Student: The target is the LigB-like protein of Leptospira interrogans: MPAALVSISVSPTNSTVAKGLQENFKATGIFTDNSNSDITDQVTWDSSNTDILSISNASDSHGLASTLNQGNVKVTASIGGIQGSTDFKVTQALEHHHHHH

The starting antibody Fv, numbered sequentially along each chain, is: VH: EVKLVESGGGLVQPGGSLKLSCATSGFTISRYDMYWVRQNSEKRLEWVAFINGLDDKTFYADIVKGRFTISRDNAKNTLYLQMSRLKSEDTAMYYCTRGVYYLNSEGRLKPVLSDWGQGTLVTVSA VL: DIQMTQTTSSLSASLGDRVTISCRASQDISYDLNWYQQKPDGTVKLLIFYADNLNSGVPSRFSGSGSGTDYSLTISNLEQEDIATYFCQQNYKDPITFGGGTKLEIL

The two are predicted to dock like this:
Amino acid sequence: MPAALVSISVSPTNSTVAKGLQENFKATGIFTDNSNSDITDQVTWDSSNTDILSISNASDSHGLASTLNQGNVKVTASIGGIQGSTDFKVTQALEHHHHHH
Amino acid sequence: EVKLVESGGGLVQPGGSLKLSCATSGFTISRYDMYWVRQNSEKRLEWVAFINGLDDKTFYADIVKGRFTISRDNAKNTLYLQMSRLKSEDTAMYYCTRGVYYLNSEGRLKPVLSDWGQGTLVTVSA
Amino acid sequence: DIQMTQTTSSLSASLGDRVTISCRASQDISYDLNWYQQKPDGTVKLLIFYADNLNSGVPSRFSGSGSGTDYSLTISNLEQEDIATYFCQQNYKDPITFGGGTKLEIL
């Protein structure tokens, strides 16, 4: 029997990334038969504070997050009424070899 | 057991208003996209509106935009359809349905109208 | 909007027969085609989703097939309870749209 979507798991969980770096979030659908599927490009991504972290819903970069300012956010992936989320932290920018020129 | 029960239909004059209810049990309404679908006297089924389970964002068929409002009360597990400025072409049996997301063979999620109520009749007649 | 056409509006058959109900989409819908049964009392049930997946609790005498723009529902070993109207519906693109229905009567 084909299985219905029950929940969404967002990964990586509880991650920390320095300002200026990116993170690729993945959404895994969990189904009534306990199967899993990658649904990253089918969910809507949301950041609880877009001044801290932006996250893409563009067709070629679903789940790609850009870190903009230090702080804590919640990242949510959803389709219909079903969602999953994780906390995420942006820390200060890396100090070493930042310049090129 | 999943159940959906519509009510609030009746006879109304053109330009009038009605509010339909859909009482649900056996699931948490806020976790699903909920739909209204109507069937006219010619037996044509037509999507009317749906409300997103997550953020309550609402979507309407063009023919009802500005006249109908879909809403829900999550504490009561009840879906509503407020209909205003009713026209004769709004005469139909109104069904509420639950959208459930299944993977197709190509790995895409699409809502399937898995559960239907019995319907409530709305007649718009002078 | 995608137009769904069921050219046969009414169909008569005998108990035990095999019947096929056709549905055509105005464009390729890539198997995103569902079938519903509406009993004479107006109750609607999902029979088949994604062209050929039998919904839970639906008798195995029901089956779906097709691809692209052309889809079919087949009922084998027709029974009295199969008196109903059958609707196809696409969910490939919003808005979801339905065929006009095929009413099945048993002689």
């Amino acid at each position: 029997m084909p299985a219905a979507l029950v929940s969404i798991s967002v990964s990586p969980t509880n991650s920390t990334v320095a300002k200026g770096l990116q993170e690729n979030f993945k959404a895994t659908g969990i189904f009534t038969d306990n199967s899993n599927s990658d649904i990253t490009d089918q969910v809507t991504w949301d950041s609880s504070n877009t001044d801290i972290l932006s996250i893409s819903n563009a067709s070629d970069s679903h789940g790609l997050a850009s870190t903009l300012n230090q702080g804590n956010v919640k990242v949510t992936a959803s389709i219909g009424g079903i969602q999953g989320s994780t906390d995420f932290k942006v820390t200060q920018a890396l100090e070493h070899h930042h310049h090129h020129h | 057991e999943v159940k959906l029960v519509e009510s609030g239909g009746g006879l109304v004059q053109p330009g009038g208003s009605l509010k339909l209810s859909c009482a649900t049990s056996g699931f948490t309404i806020s976790r699903y996209d909920m739909y209204w679908v109507r069937q006219n006297s010619e037996k044509r089924l037509e999507w009317v509106a749906f409300i997103n389970g997550l953020d309550d964002k609402t979507f309407y068929a063009d023919i009802v935009k500005g006249r109908f409002t879909i809403s829900r009360d999550n504490a009561k597990n009840t879906l509503y359809l407020q209909m205003s400025r009713l026209k004769s072409e709004d005469t139909a049996m109104y069904y509420c349905t639950r959208g459930v997301y299944y993977l197709n063979s190509e790995g895409r999620l699409k809502p399937v109208l898995s559960d239907w109520g019995q319907g409530t009749l709305v007649t718009v007649s002078a | 909007d995608i137009q769904m056409t069921q050219t046969t509006s009414s169909l008569s058959a005998s108990l035990g027969d095999r019947v096929t109900i056709s549905c055509r989409a105005s464009q390729d819908i890539s198997y995103d085609l569902n079938w519903y049964q509406q009993k004479p009392d107006g109750t609607v049930k999902l029979l088949i989703f994604y062209a050929d997946n039998l919904n839970s609790g639906v008798p195995s005498r029901f089956s779906g097939s097709g691809s692209g723009t052309d889809y079919s529902l087949t009922i084998s070993n027709l029974e009295q309870e199969d008196i109903a109207t059958y609707f196809c519906q696409q969910n490939y693109k919003d808005p979801i749209t339905f065929g006009g229905g095929t009413k099945l009567e048993i002689l």

Tutor: All structures and outcomes here come from computation, and none has been measured.

Student: What does VL Ser56Met do?

Tutor: It is predicted to be neutral. Neither serine nor methionine holds a steady target contact from this CDR-L2 position, and the starting design remains the parent.

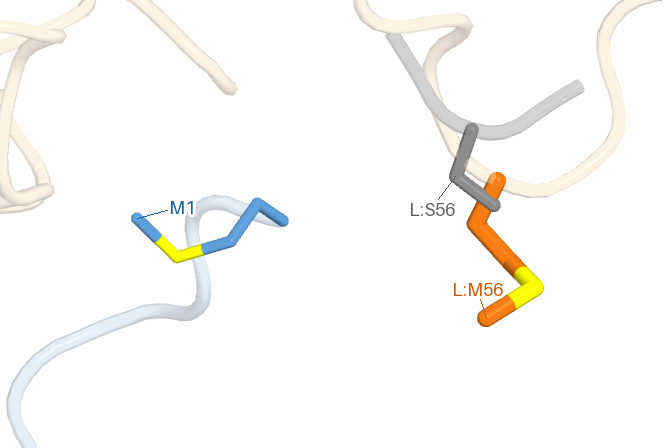
VL Ser56Met near target Met1, with the old side chain gray, the new one orange and target residues blue. Throughout, dashed lines are the polar contacts of just the one model drawn; the text goes by what most predictions agree on, which may be fewer bonds.

Student: And VH Leu113Thr together with VL Ser56Met/Tyr92Phe?

Tutor: That mutant ranks better and becomes the parent. VL Met56 now grazes target Met1 and Pro2, while VL Asn53 loses its contact with Pro2. VH 113 in CDR-H3 and VL 92 in CDR-L3 have no steady target contact before or after. Since Ser56Met alone was neutral, the gain probably needs at least one of the other mutations, but we cannot say which.

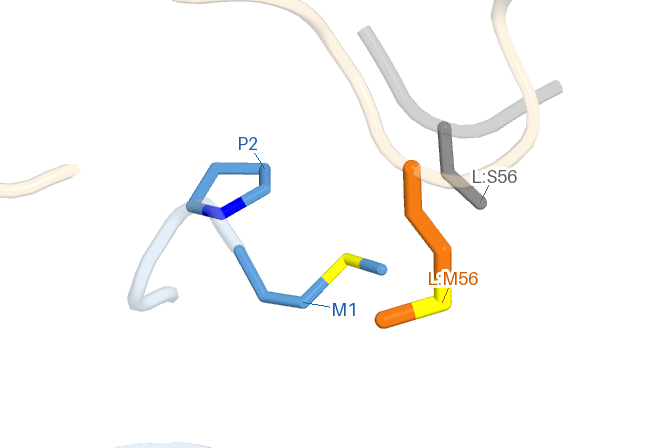
VL Ser56Met with target Met1 and Pro2.

Student: What about VL Asp52Ser?

Tutor: The ranking hardly moves, so the parent stays. This removes a negative charge from CDR-L2, but neither side chain engages the target.

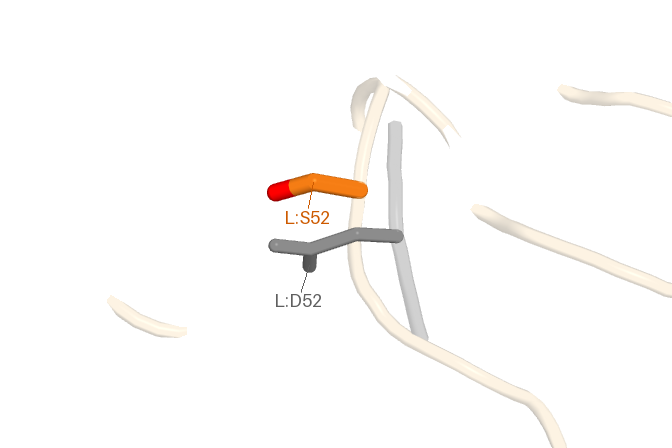
VL Asp52Ser, with no target residue close enough to draw.

Student: And adding a charge with VL Asn91Asp?

Tutor: Also neutral in the prediction, and not kept. Amide and acid are similar in shape, and neither has a lasting target contact at this CDR-L3 site.

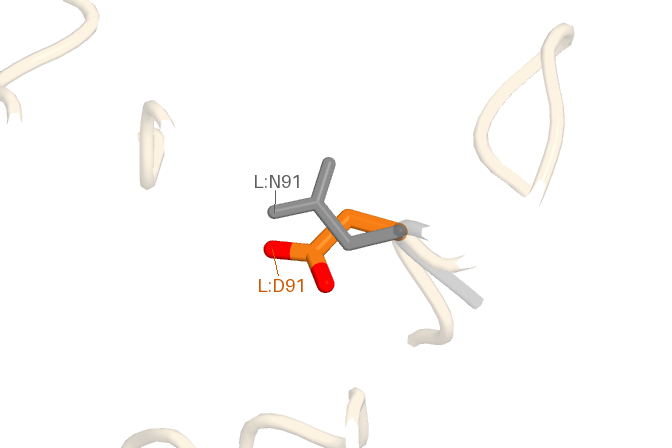
VL Asn91Asp, with no target residue within drawing range.

Student: How does VH Tyr102Ile fare?

Tutor: It is expected to be a stronger binder, and it is the new parent. In CDR-H3, the tyrosine lay against target Pro2 and Ala4, whereas isoleucine keeps only Ala4. Further along the loop, VH Leu109 trades packing with target Leu5 for Gln42. A compact, branched side chain may fit these small nonpolar residues more comfortably than a large ring, despite touching less.

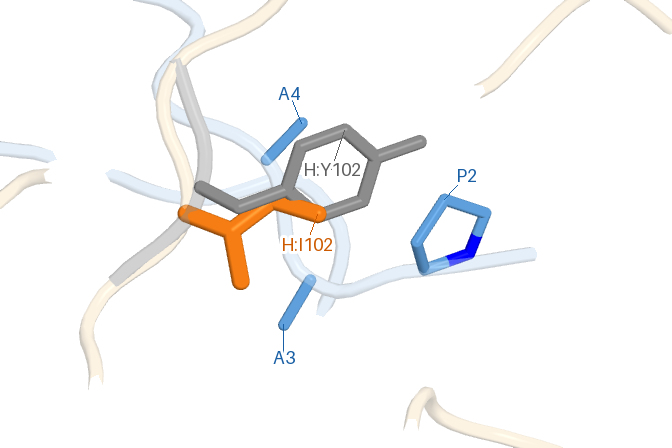
VH Tyr102Ile beside target Pro2, Ala3 and Ala4.

Student: What happens with VH Gly53Asn?

Tutor: It is computed to be unfavorable, so glycine stays. This CDR-H2 residue only brushed the target loop at Gly80 and Gly81. Asparagine presses against both and hydrogen-bonds to the Gly81 backbone, while VH Leu109 shifts from Gln42 back to Leu5. A new hydrogen bond need not be a net gain: the side chain may crowd the loop, or CDR-H2 may need glycine's flexibility.

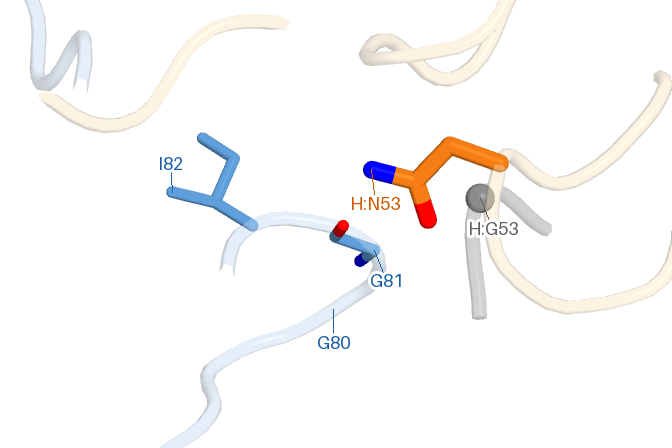
VH Gly53Asn with target Gly80, Gly81 and Ile82.

Student: And VH Arg31Leu?

Tutor: No real change is predicted, and the parent stands. In CDR-H1, arginine skimmed target Gly81 and Ile82. Leucine rests against Gly81 and forms a backbone-to-backbone hydrogen bond with it. The closer contact brings no evident benefit, and the positive charge seems dispensable.

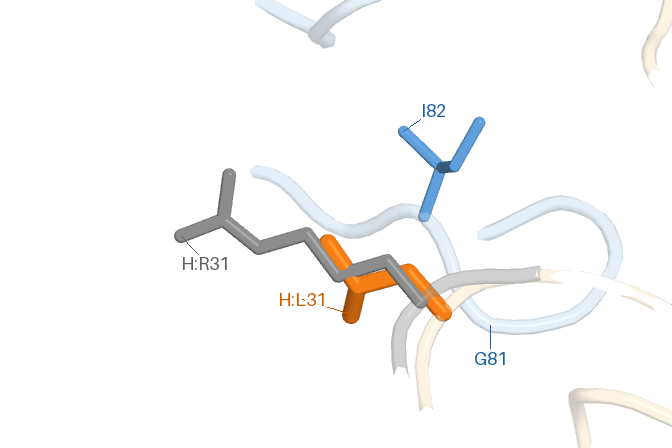
VH Arg31Leu with target Gly81 and Ile82.

Student: What about VL Met56Val?

Tutor: It ranks level with the parent, which keeps methionine. Methionine sits against target Met1 here, and valine against Pro2. One small nonpolar contact apparently substitutes for the other.

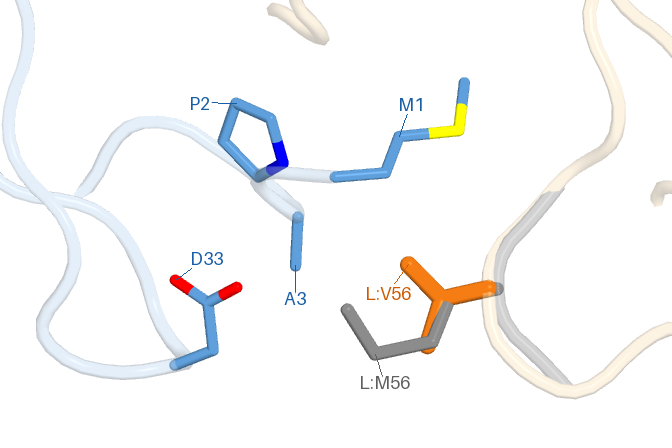
VL Met56Val with target Met1, Pro2, Ala3 and Asp33.

Student: How about VH Arg108Gln?

Tutor: The mutation is predicted to be neutral and is not carried forward. This CDR-H3 arginine forms a salt bridge with target Asp41 and leans on Gln42, while glutamine keeps only a faint touch with Gln42. The bridge seems to contribute little, perhaps because pairing the charges barely repays the cost of taking them from water.

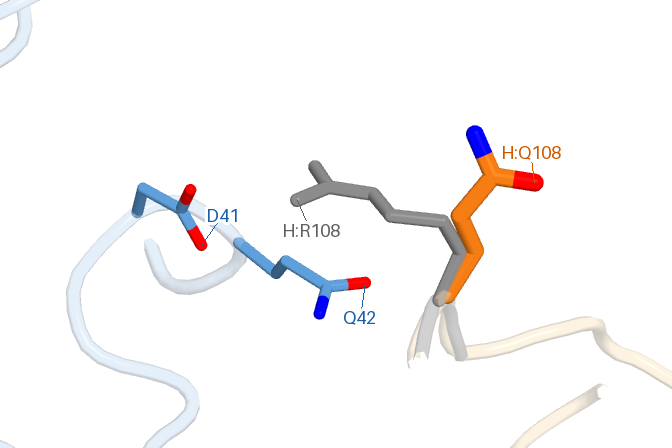
VH Arg108Gln with target Asp41 and Gln42.

Student: And VL Asp32Asn?

Tutor: This mutant is predicted to bind better and takes over as parent. Neither residue at this CDR-L1 position has a steady target contact, and elsewhere VH Tyr101 stops packing against target Leu5. The contacts do not explain the gain. Removing the charge might help the antibody's loops settle, but that is conjecture.

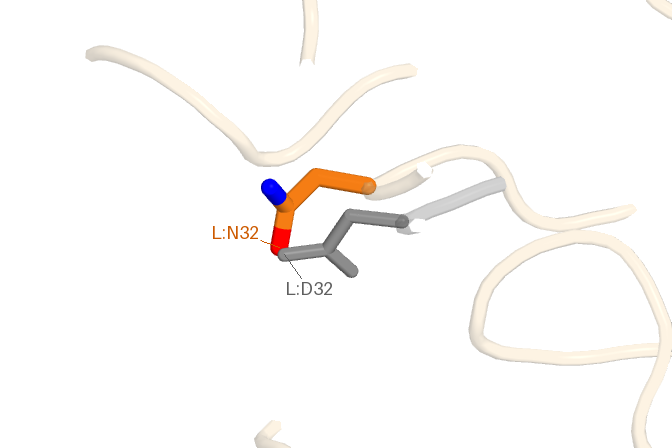
VL Asp32Asn, with no target residue near enough to show.

Student: What does VH Tyr101Asp/Ile102Leu with VL Leu54Asn give?

Tutor: A much weaker binder is expected, so the parent is unchanged. VH Asp101 preserves the backbone-to-backbone hydrogen bond with target Leu5 but loses the tyrosine's packing against Ile79. VH Leu102 contacts Ala4, where the parent's isoleucine now contacts Pro2. VL Asn54 just reaches Pro2, which leucine did not. VH Leu103 gains a backbone bond to Ala3, and VH Leu109 leaves Gln42 and Ile79 for Leu5.

Placing a carboxylate where a ring covered hydrophobic Ile79 is a plausible cause, but the mutations are not tested separately.

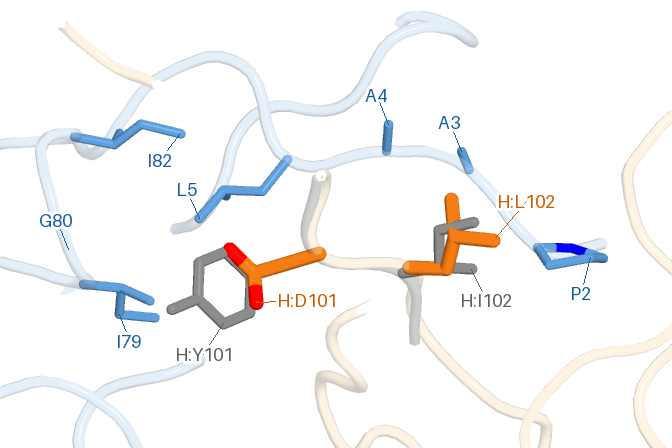
VH Tyr101Asp/Ile102Leu with target Pro2 to Leu5, Ile79, Gly80 and Ile82.

Student: What if we go back with VH Ile102Tyr?

Tutor: It ranks worse, and isoleucine stays. Tyrosine spreads over target Pro2, Ala3 and Ala4, where isoleucine meets just Pro2. The preference for isoleucine thus holds in both directions, suggesting that fit matters more here than the surface covered.

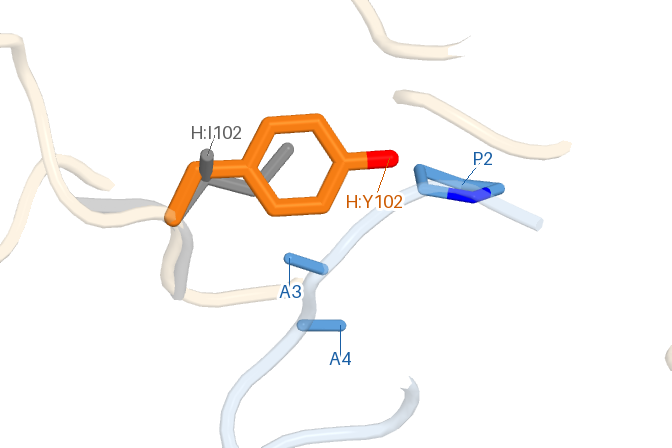
VH Ile102Tyr against target Pro2, Ala3 and Ala4.

Student: And VH Arg31Lys/Leu54Tyr/Gly107Ile?

Tutor: The combination is predicted to be strongly deleterious and is dropped. VH Lys31 skims target Gly81 and Ile82 just as arginine did. In CDR-H2, Leu54 lay on target Gly80, but tyrosine reaches Gly81 and Gln83 instead, while VH Tyr101 picks up Gly80. VH Ile107 retains glycine's backbone hydrogen bond to target Gln42.

Since VH 31 tolerated leucine, the other mutations are likelier culprits. The ring may be too bulky, or isoleucine may strain CDR-H3, and this mutant cannot tell those apart.

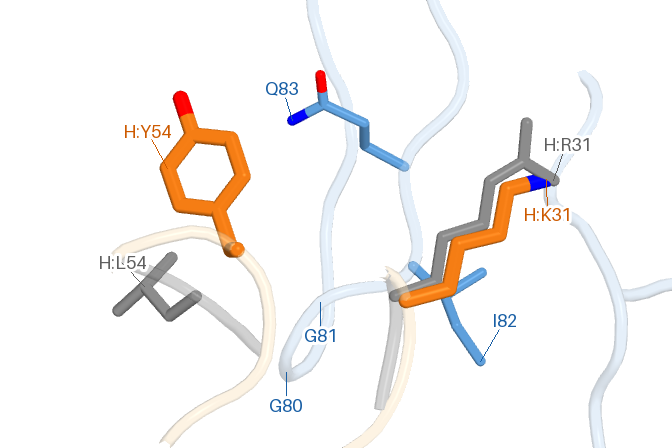
VH Leu54Tyr and Arg31Lys with target Gly80, Gly81, Ile82 and Gln83.

Student: What about VL Ile96Pro?

Tutor: It is computed to make little difference, and the parent stays. Proline restricts the backbone, yet CDR-L3 appears to accept it, and neither residue steadily touches the target.

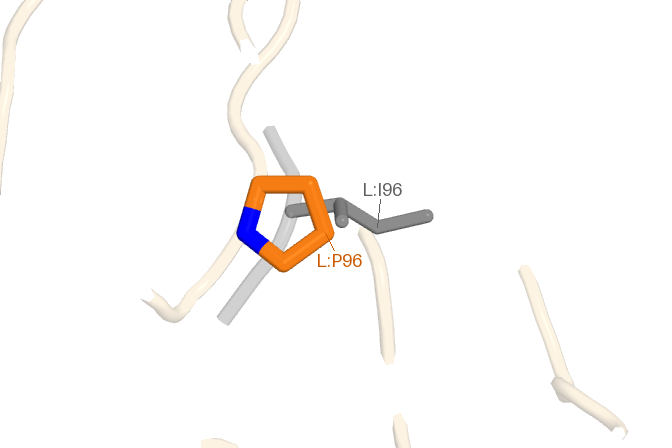
VL Ile96Pro, with no target residue close enough to draw.

Student: And VH Val112Ile?

Tutor: That mutant is predicted to bind far worse, so valine stays. Neither side chain has a steady target contact, but VH Tyr32 loses its packing against target Ile82, and VH Tyr101 gains Leu5 and Gly80. Valine may support CDR-H3 in a space too tight for an extra carbon, so that enlarging it disturbs the binding surface.

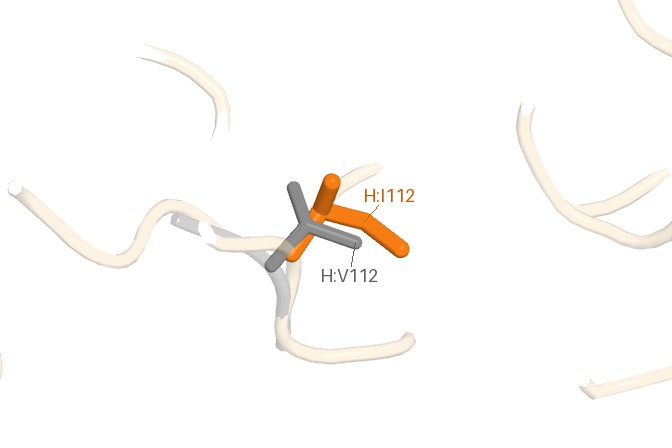
VH Val112Ile, with no target residue within drawing range.

Student: How does VL Asp52Ser do on this parent?

Tutor: Again it is predicted to be neutral and is not kept. As before, neither residue makes a steady contact with the target.

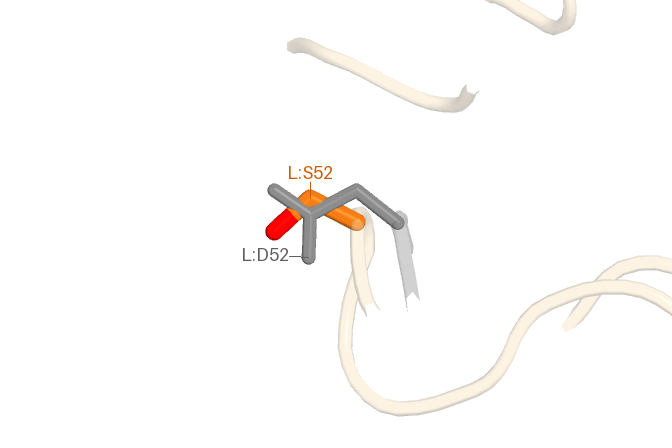
VL Asp52Ser, with no target residue near enough to show.

Student: Which design is best overall?

Tutor: The current parent, with VH Tyr102Ile/Leu113Thr and VL Asp32Asn/Ser56Met/Tyr92Phe. It ranks far better than the start, and its interface is predicted with confidence: VH: EVKLVESGGGLVQPGGSLKLSCATSGFTISRYDMYWVRQNSEKRLEWVAFINGLDDKTFYADIVKGRFTISRDNAKNTLYLQMSRLKSEDTAMYYCTRGVYILNSEGRLKPVTSDWGQGTLVTVSA VL: DIQMTQTTSSLSASLGDRVTISCRASQDISYNLNWYQQKPDGTVKLLIFYADNLNMGVPSRFSGSGSGTDYSLTISNLEQEDIATYFCQQNFKDPITFGGGTKLEIL

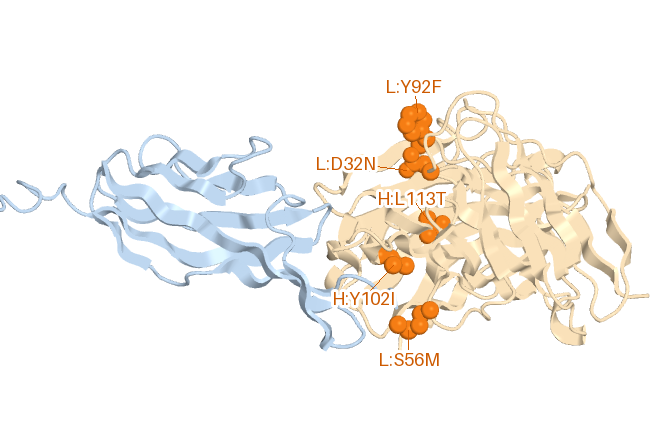
The final complex, with the target pale blue, the binder pale orange and side chains that differ from the start as orange spheres.

Student: So what does this target want from a binder?

Tutor: The predictions favor a largely nonpolar CDR-H3 anchored by backbone hydrogen bonds, from VH Tyr101 to target Leu5 and from VH Gly107 and Leu109 to Gln42. VH Tyr101, Leu103 and Leu109 together cover the target's strand residues Phe31 and Ile79 and its loop residue Ile39. This suggests keeping large hydrophobic side chains there, though none was varied alone.

At the target's N-terminus, VH Val100 meets Ala4, isoleucine is preferred over tyrosine at VH 102, and methionine or valine serves at VL 56. On the other flank, VH Leu54 lies on Gly80 and VH Tyr32 on Ile82. Away from direct contact, the predictions favor asparagine over aspartate at VL 32, and they are indifferent to the salt bridge from VH Arg108.

They disfavor asparagine in place of VH Gly53 and, strongly, isoleucine in place of VH Val112. Aspartate at VH 101 and added bulk at VH 54 or 107 also call for caution, though that evidence comes only from combined mutations. Throughout, extra contacts alone are a poor guide to better predicted binding.